Redesigning a minibinder against the PUA domain of an RNA methyltransferase

Our target was the PUA domain of ribosomal RNA large subunit methyltransferase I from Photobacterium profundum.

Target sequence: TTSIYLVKGREKSLRRRHPWVFSRGIDRIEGNKPSMGETVEVYDNKGEWLARGAYSPQSQIRIRVWTFDKKEVINVDFFVK

Starting minibinder: MLSEAELERRGERFAEFLDRLKRENPEAAERAMDAVDRMEDEVEREAEGIEDPLEYFQLSVEHMERIEREFNQ

Modelled complex:
Amino acid sequence: TTSIYLVKGREKSLRRRHPWVFSRGIDRIEGNKPSMGETVEVYDNKGEWLARGAYSPQSQIRIRVWTFDKKEVINVDFFVK
Amino acid sequence: MLSEAELERRGERFAEFLDRLKRENPEAAERAMDAVDRMEDEVEREAEGIEDPLEYFQLSVEHMERIEREFNQ
Repeated sequence: TTSIYLVKGREKSLRRRHPWVFSRGIDRIEGNKPSMGETVEVYDNKGEWLARGAYSPQSQIRIRVWTFDKKEVINVDFFVK
Repeated sequence: MLSEAELERRGERFAEFLDRLKRENPEAAERAMDAVDRMEDEVEREAEGIEDPLEYFQLSVEHMERIEREFNQ
């Protein structure tokens, strides 16, 4: 499991359901090092869960959120549709 | 107002633009990312009173397109 913690203040866009996290919006990464397309858990700076999305290590849009609902479980097939 | 799918397509174009800029002109890419940082603050300020997430998303995409135009010239 990979957990992404945002820079303070950058959580505001996700709370408005904006689907992207830019590279400079990430404060730290904990857990496994994510590979291209791997699902990551996104938290605000204080550790409150915000979103789940796909990680793109070579993109400046580093994370593309695919759910704001912690209970939603979607495998890789969600992104191809 | 554009659909969510169209906004997502435009965001992907912006991502491709930033990635290409980083490969071709890393110094300009750093300035573009500085602009993205400022954009996030500006969008949040301009979004006061917006409750519809799609409207917020569209505002953000409009700012991304402005940045793209700025750094393509």

Every structure and every change in binding described here was computed, not measured.

The first round tried G11D+K22R+D37Y on the starting design and was predicted to diminish binding sharply. The binder's D37, on helix 2, had formed a salt bridge with target R24, while its G11 and K22 only grazed the target. Tyrosine cannot supply that negative charge, which may have mattered, but there was no reliable model of the complex to check.

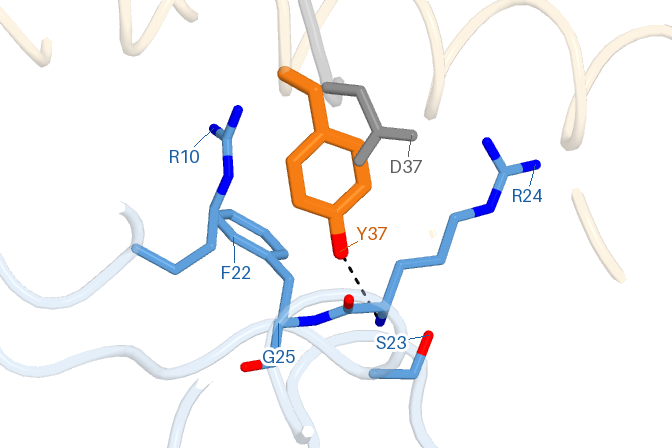
D37Y near target R10, F22 and R24, with the old side chain gray, the new one orange and target residues blue. Only one of the repeated predictions is pictured each time, with dashes for its possible hydrogen bonds; only those that persist from model to model count as bonds in the text.

In round two, F14D+D19Y+I50F was expected to reduce affinity greatly, and again the binder could not be placed reliably. On helix 1, F14 had rested against target F22 and D19 had hydrogen-bonded to the backbone of target Q60. In a binder loop, I50 had made a backbone hydrogen bond to target R16. Putting a charge where two aromatic rings had met was one plausible cost.

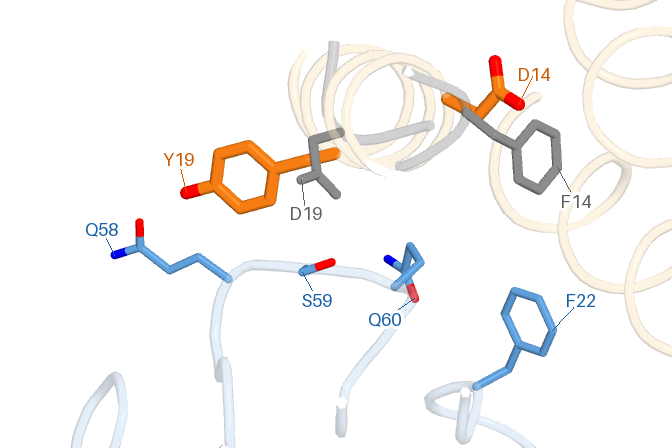
F14D and D19Y with target F22, Q58, S59 and Q60.

Next came D37E+E44D+S60T, predicted to be neutral. The longer E37 kept the salt bridge to target R24, and the shorter D44 switched its bridge from target R16 to R10. On helix 3, T60 still touched target H18 but lost the hydrogen bond. Acids of either length seemed to suit these flexible arginines. The starting design remained the current lead.

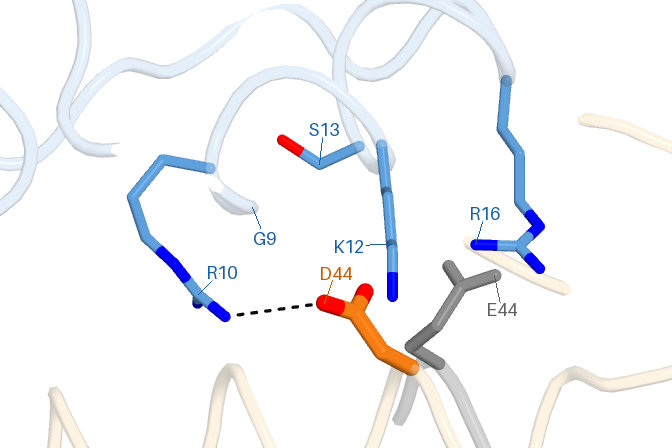
E44D among target R10, K12, S13 and R16.

With A47E+E48Y in round four, the modelled interaction got weaker. A47, at the end of helix 2, had made a backbone hydrogen bond to target R16, which the binder's E48 only brushed. Neither replacement held a consistent contact, and binder P53 came away from target R17, suggesting that this end of the interface had loosened.

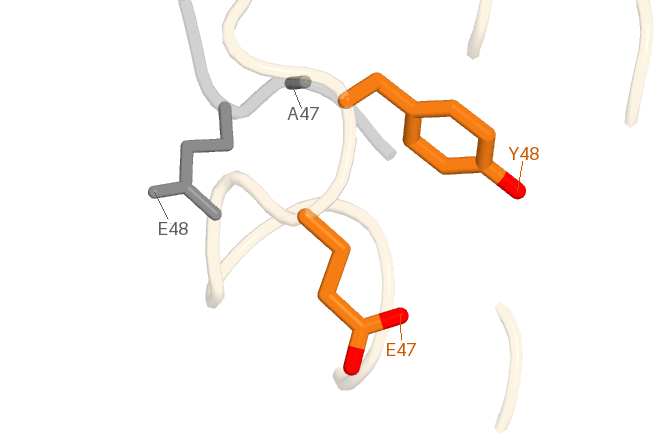
A47E+E48Y, with the old binder laid onto the new pose and no target residue near enough to draw.

Round five, D37G+A47F, was predicted to impair binding. Glycine gave up the salt bridge to target R24, and F47 leaned on target R16 without the backbone hydrogen bond. Either loss could have been responsible.

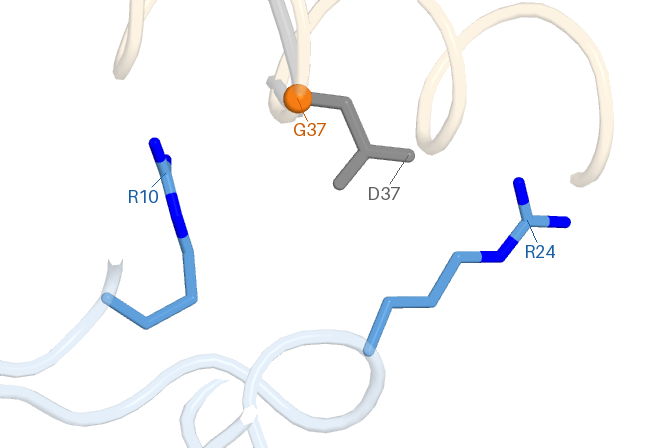
D37G beside target R10 and R24.

In round six, V36T+A47D was predicted to be deleterious. T36 still met target F22, although it brought a polar hydroxyl to a greasy contact. D47 gained a salt bridge to target R16 but lost the backbone hydrogen bond, and binder E30 lost its own to target R24. An attractive new charge pair was apparently not enough to compensate.

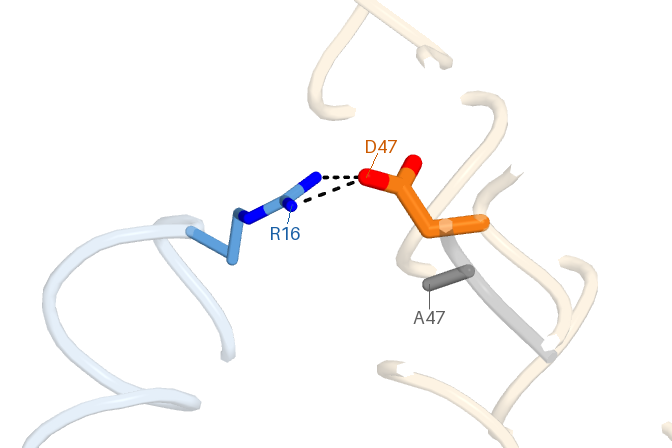
A47D next to target R16.

Round seven brought D19S+E30W+Y56W, which was expected to reduce affinity severely. Besides altering the partner of target Q60 at binder position 19, it removed an acid that had paired with target R24 and enlarged a ring nestled against target S13, R16 and H18. Lost charge and crowding were both possible, but no dependable bound structure emerged.

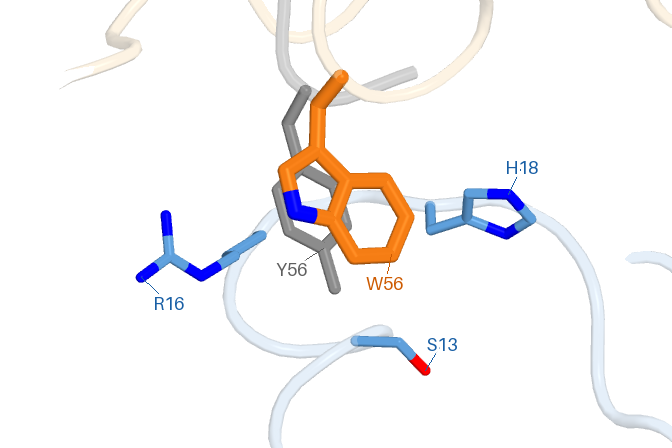
Y56W with target S13, R16 and H18.

E48N+P53N, in round eight, left the modelled interaction about as strong as before. The binder's loop residue 48 lost only a glancing contact, while its residue 53 shifted from target R17 to R16. This edge seemed tolerant, but neither substitution was kept.

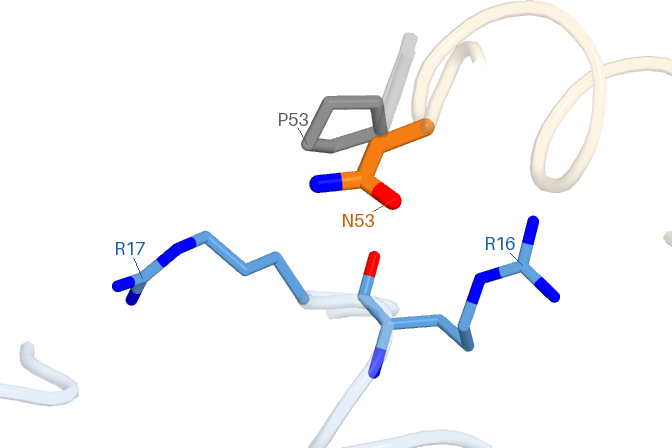
P53N beside target R16 and R17.

Round nine combined E8L+A15I+V36R and was predicted to diminish binding. L8, like the glutamate before it, hardly reached target W20, while I15 kept its contact with target I61 and added W20. R36 still touched target F22 but put a positive charge near target R10. Binder M39 and V61 also lost hold of target F22 and W20, respectively. Repulsion was a reasonable suspect, though it was not tested alone.

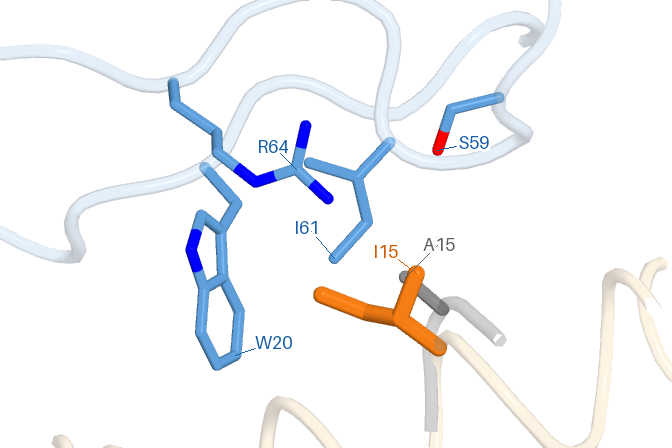
A15I among target W20, S59, I61 and R64.

Round ten made the single substitution D41Y, predicted to be neutral. Binder positions 41 and 40 both lost salt bridges to target R10, but the binder's D37 picked one up, so neighboring acids seemed able to cover for one another. The current lead was still the starting design.

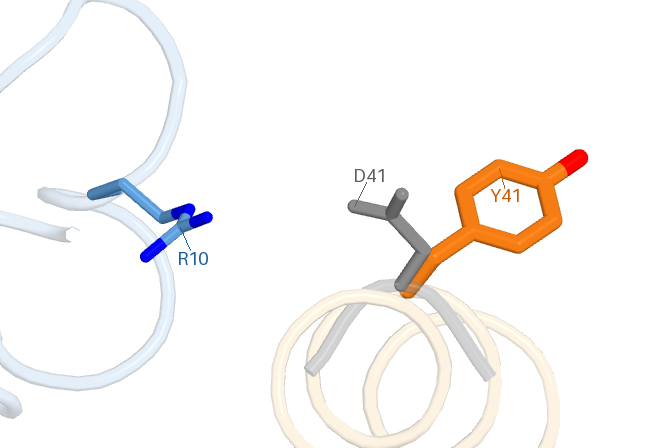
D41Y near target R10.

In round eleven, A29F was predicted to boost binding. The alanine, on helix 2, had made no lasting contact, whereas phenylalanine reached target Q60. A glutamine is polar at its tip, but its methylenes and flat amide offer a ring something to lie against. That added packing apparently outweighed the loss of the backbone hydrogen bond from binder E30 to target R24. This design became the current lead.

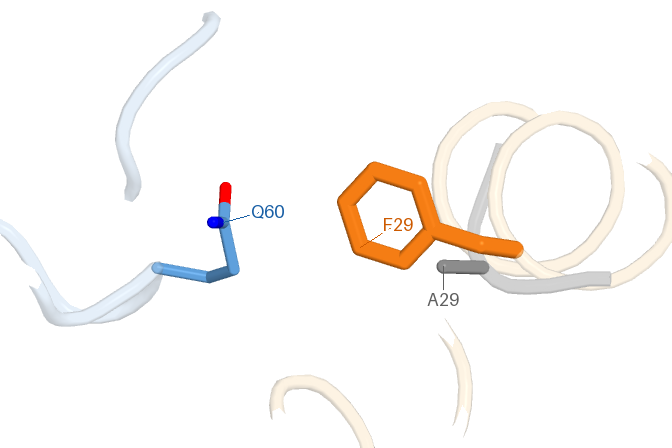
A29F with target Q60.

Built on that design, M33W+D37W+F57P was predicted to impair binding heavily and gave no trustworthy model of the complex. M33 had lain against target R24 and Q60, D37 had paired with that same arginine, and F57 had covered target H18, P19 and W20. Two tryptophans may have crowded the site while removing a charge, and proline may have distorted helix 3.

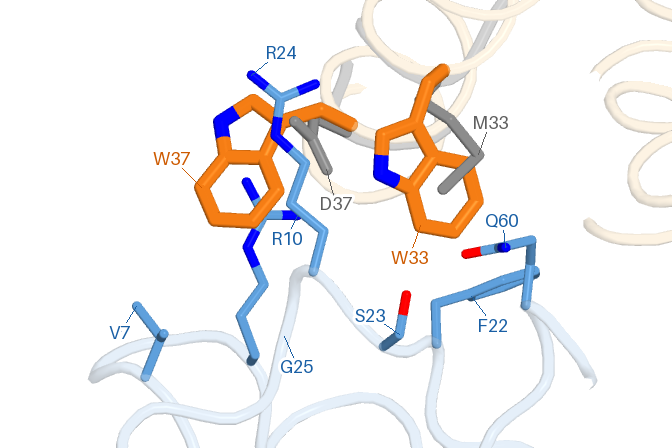
M33W and D37W with target R10, F22, R24 and Q60.

Round thirteen, E8L+E40Q, was expected to enhance affinity. This time L8 settled against target W20, a natural hydrophobic partner. Q40 stayed against target R10 but gave up the salt bridge. The leucine contact was a tempting explanation, yet the substitutions came together, and L8 had scarcely made that contact in round nine. Both joined A29F in the current lead.

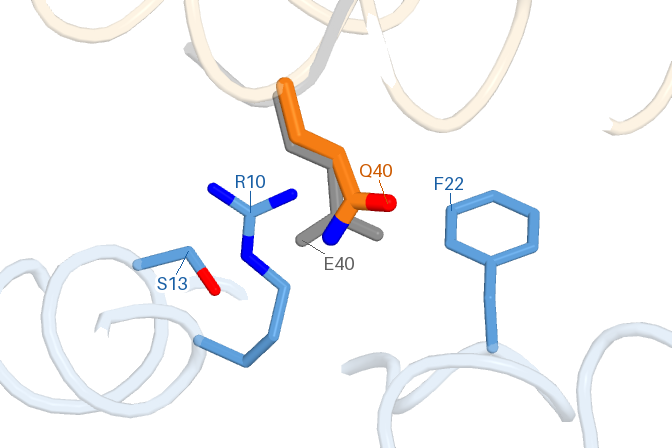
E40Q near target R10, S13 and F22.

With Y56F in round fourteen, predicted binding was essentially unchanged. Phenylalanine met target S13, R16 and H18 just as tyrosine had, suggesting that the ring did the work and the hydroxyl was dispensable. The current lead kept its tyrosine.

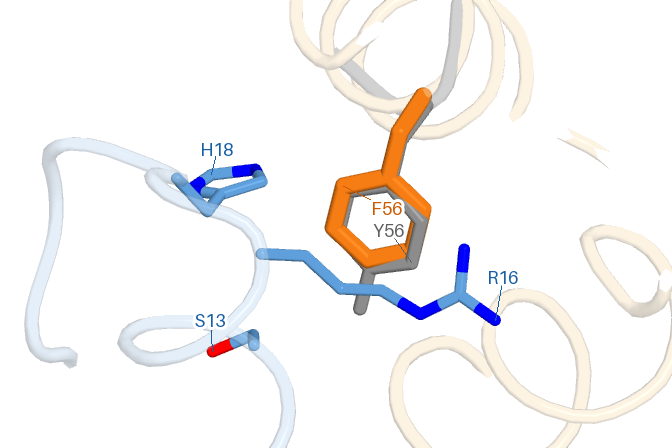
Y56F against target S13, R16 and H18.

In round fifteen, F29Y+M33L made the modelled interaction weaker. Y29 kept its packing and added a hydrogen bond to target Q60, but L33 touched only target R24, where methionine had reached Q60 as well. The branched leucine may have been too short, or the new hydroxyl may have paid a price for leaving water. The pair was dropped.

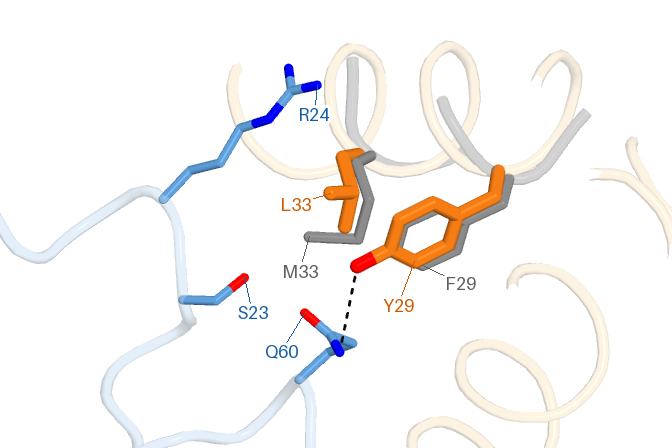
F29Y+M33L with target S23, R24 and Q60.

Round sixteen tried F57L+S60M+E68Q, all on helix 3, and was predicted to improve binding. L57 kept contact with target P19 and W20 but let go of H18. M60 exchanged serine's hydrogen bond to target H18 for packing across both H18 and W20. Binder Q40 also gained a contact with target F22, while binder position 68 had no persistent partner before or after. A smaller residue at 57 and a longer one at 60 may have fitted this ring-rich surface better, though no substitution was isolated. All three were kept.

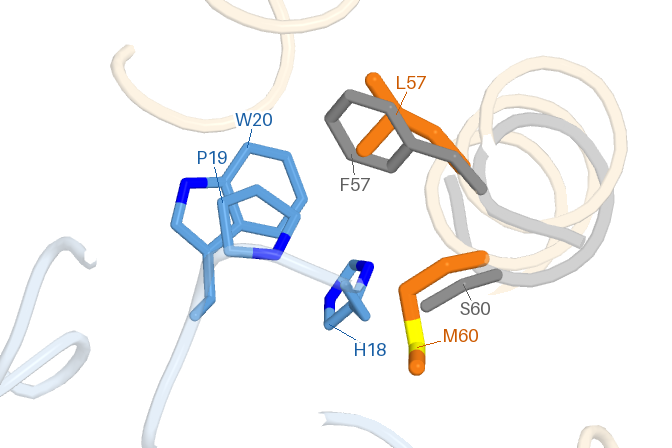
F57L and S60M with target H18, P19 and W20.

That made the best design overall E8L+A29F+E40Q+F57L+S60M+E68Q. Its interface was modelled with confidence, and it was predicted to bind far better than the starting design.

Final sequence: MLSEAELLRRGERFAEFLDRLKRENPEAFERAMDAVDRMQDEVEREAEGIEDPLEYLQLMVEHMERIQREFNQ

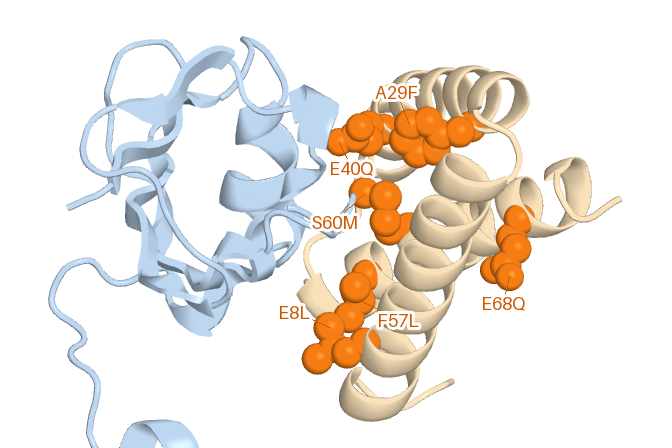
The whole final complex, with the target pale blue, the binder pale orange and the substituted side chains as orange spheres.

So what did this target want from a binder? The predictions favored hydrophobic cover for its aromatic residues: binder L8, L57, M60, V61 and M64 around target W20, and binder F14, V36 and M39 on target F22. They also favored binder L18, F29 and M33 around target Q60, and accepted either tyrosine or phenylalanine at binder position 56, beside target H18.

Around that center, the predictions favored acids facing the target's arginines: binder E12 for R64, binder E30, D34 and D37 for R24, binder D41 for R10, and binder E44 for R16. Not every bridge was needed, since the charge at either 40 or 41 could go. Alanine at 47 and isoleucine at 50 supplied backbone hydrogen bonds to target R16.

The predictions disfavored every design that removed the binder's acid at 37 or replaced its A47, as well as those with a charge at 14 or 36, tryptophans at 30, 33 or 56, or proline at 57. Those substitutions always came with others, so they were reasons for caution and not separately established rules.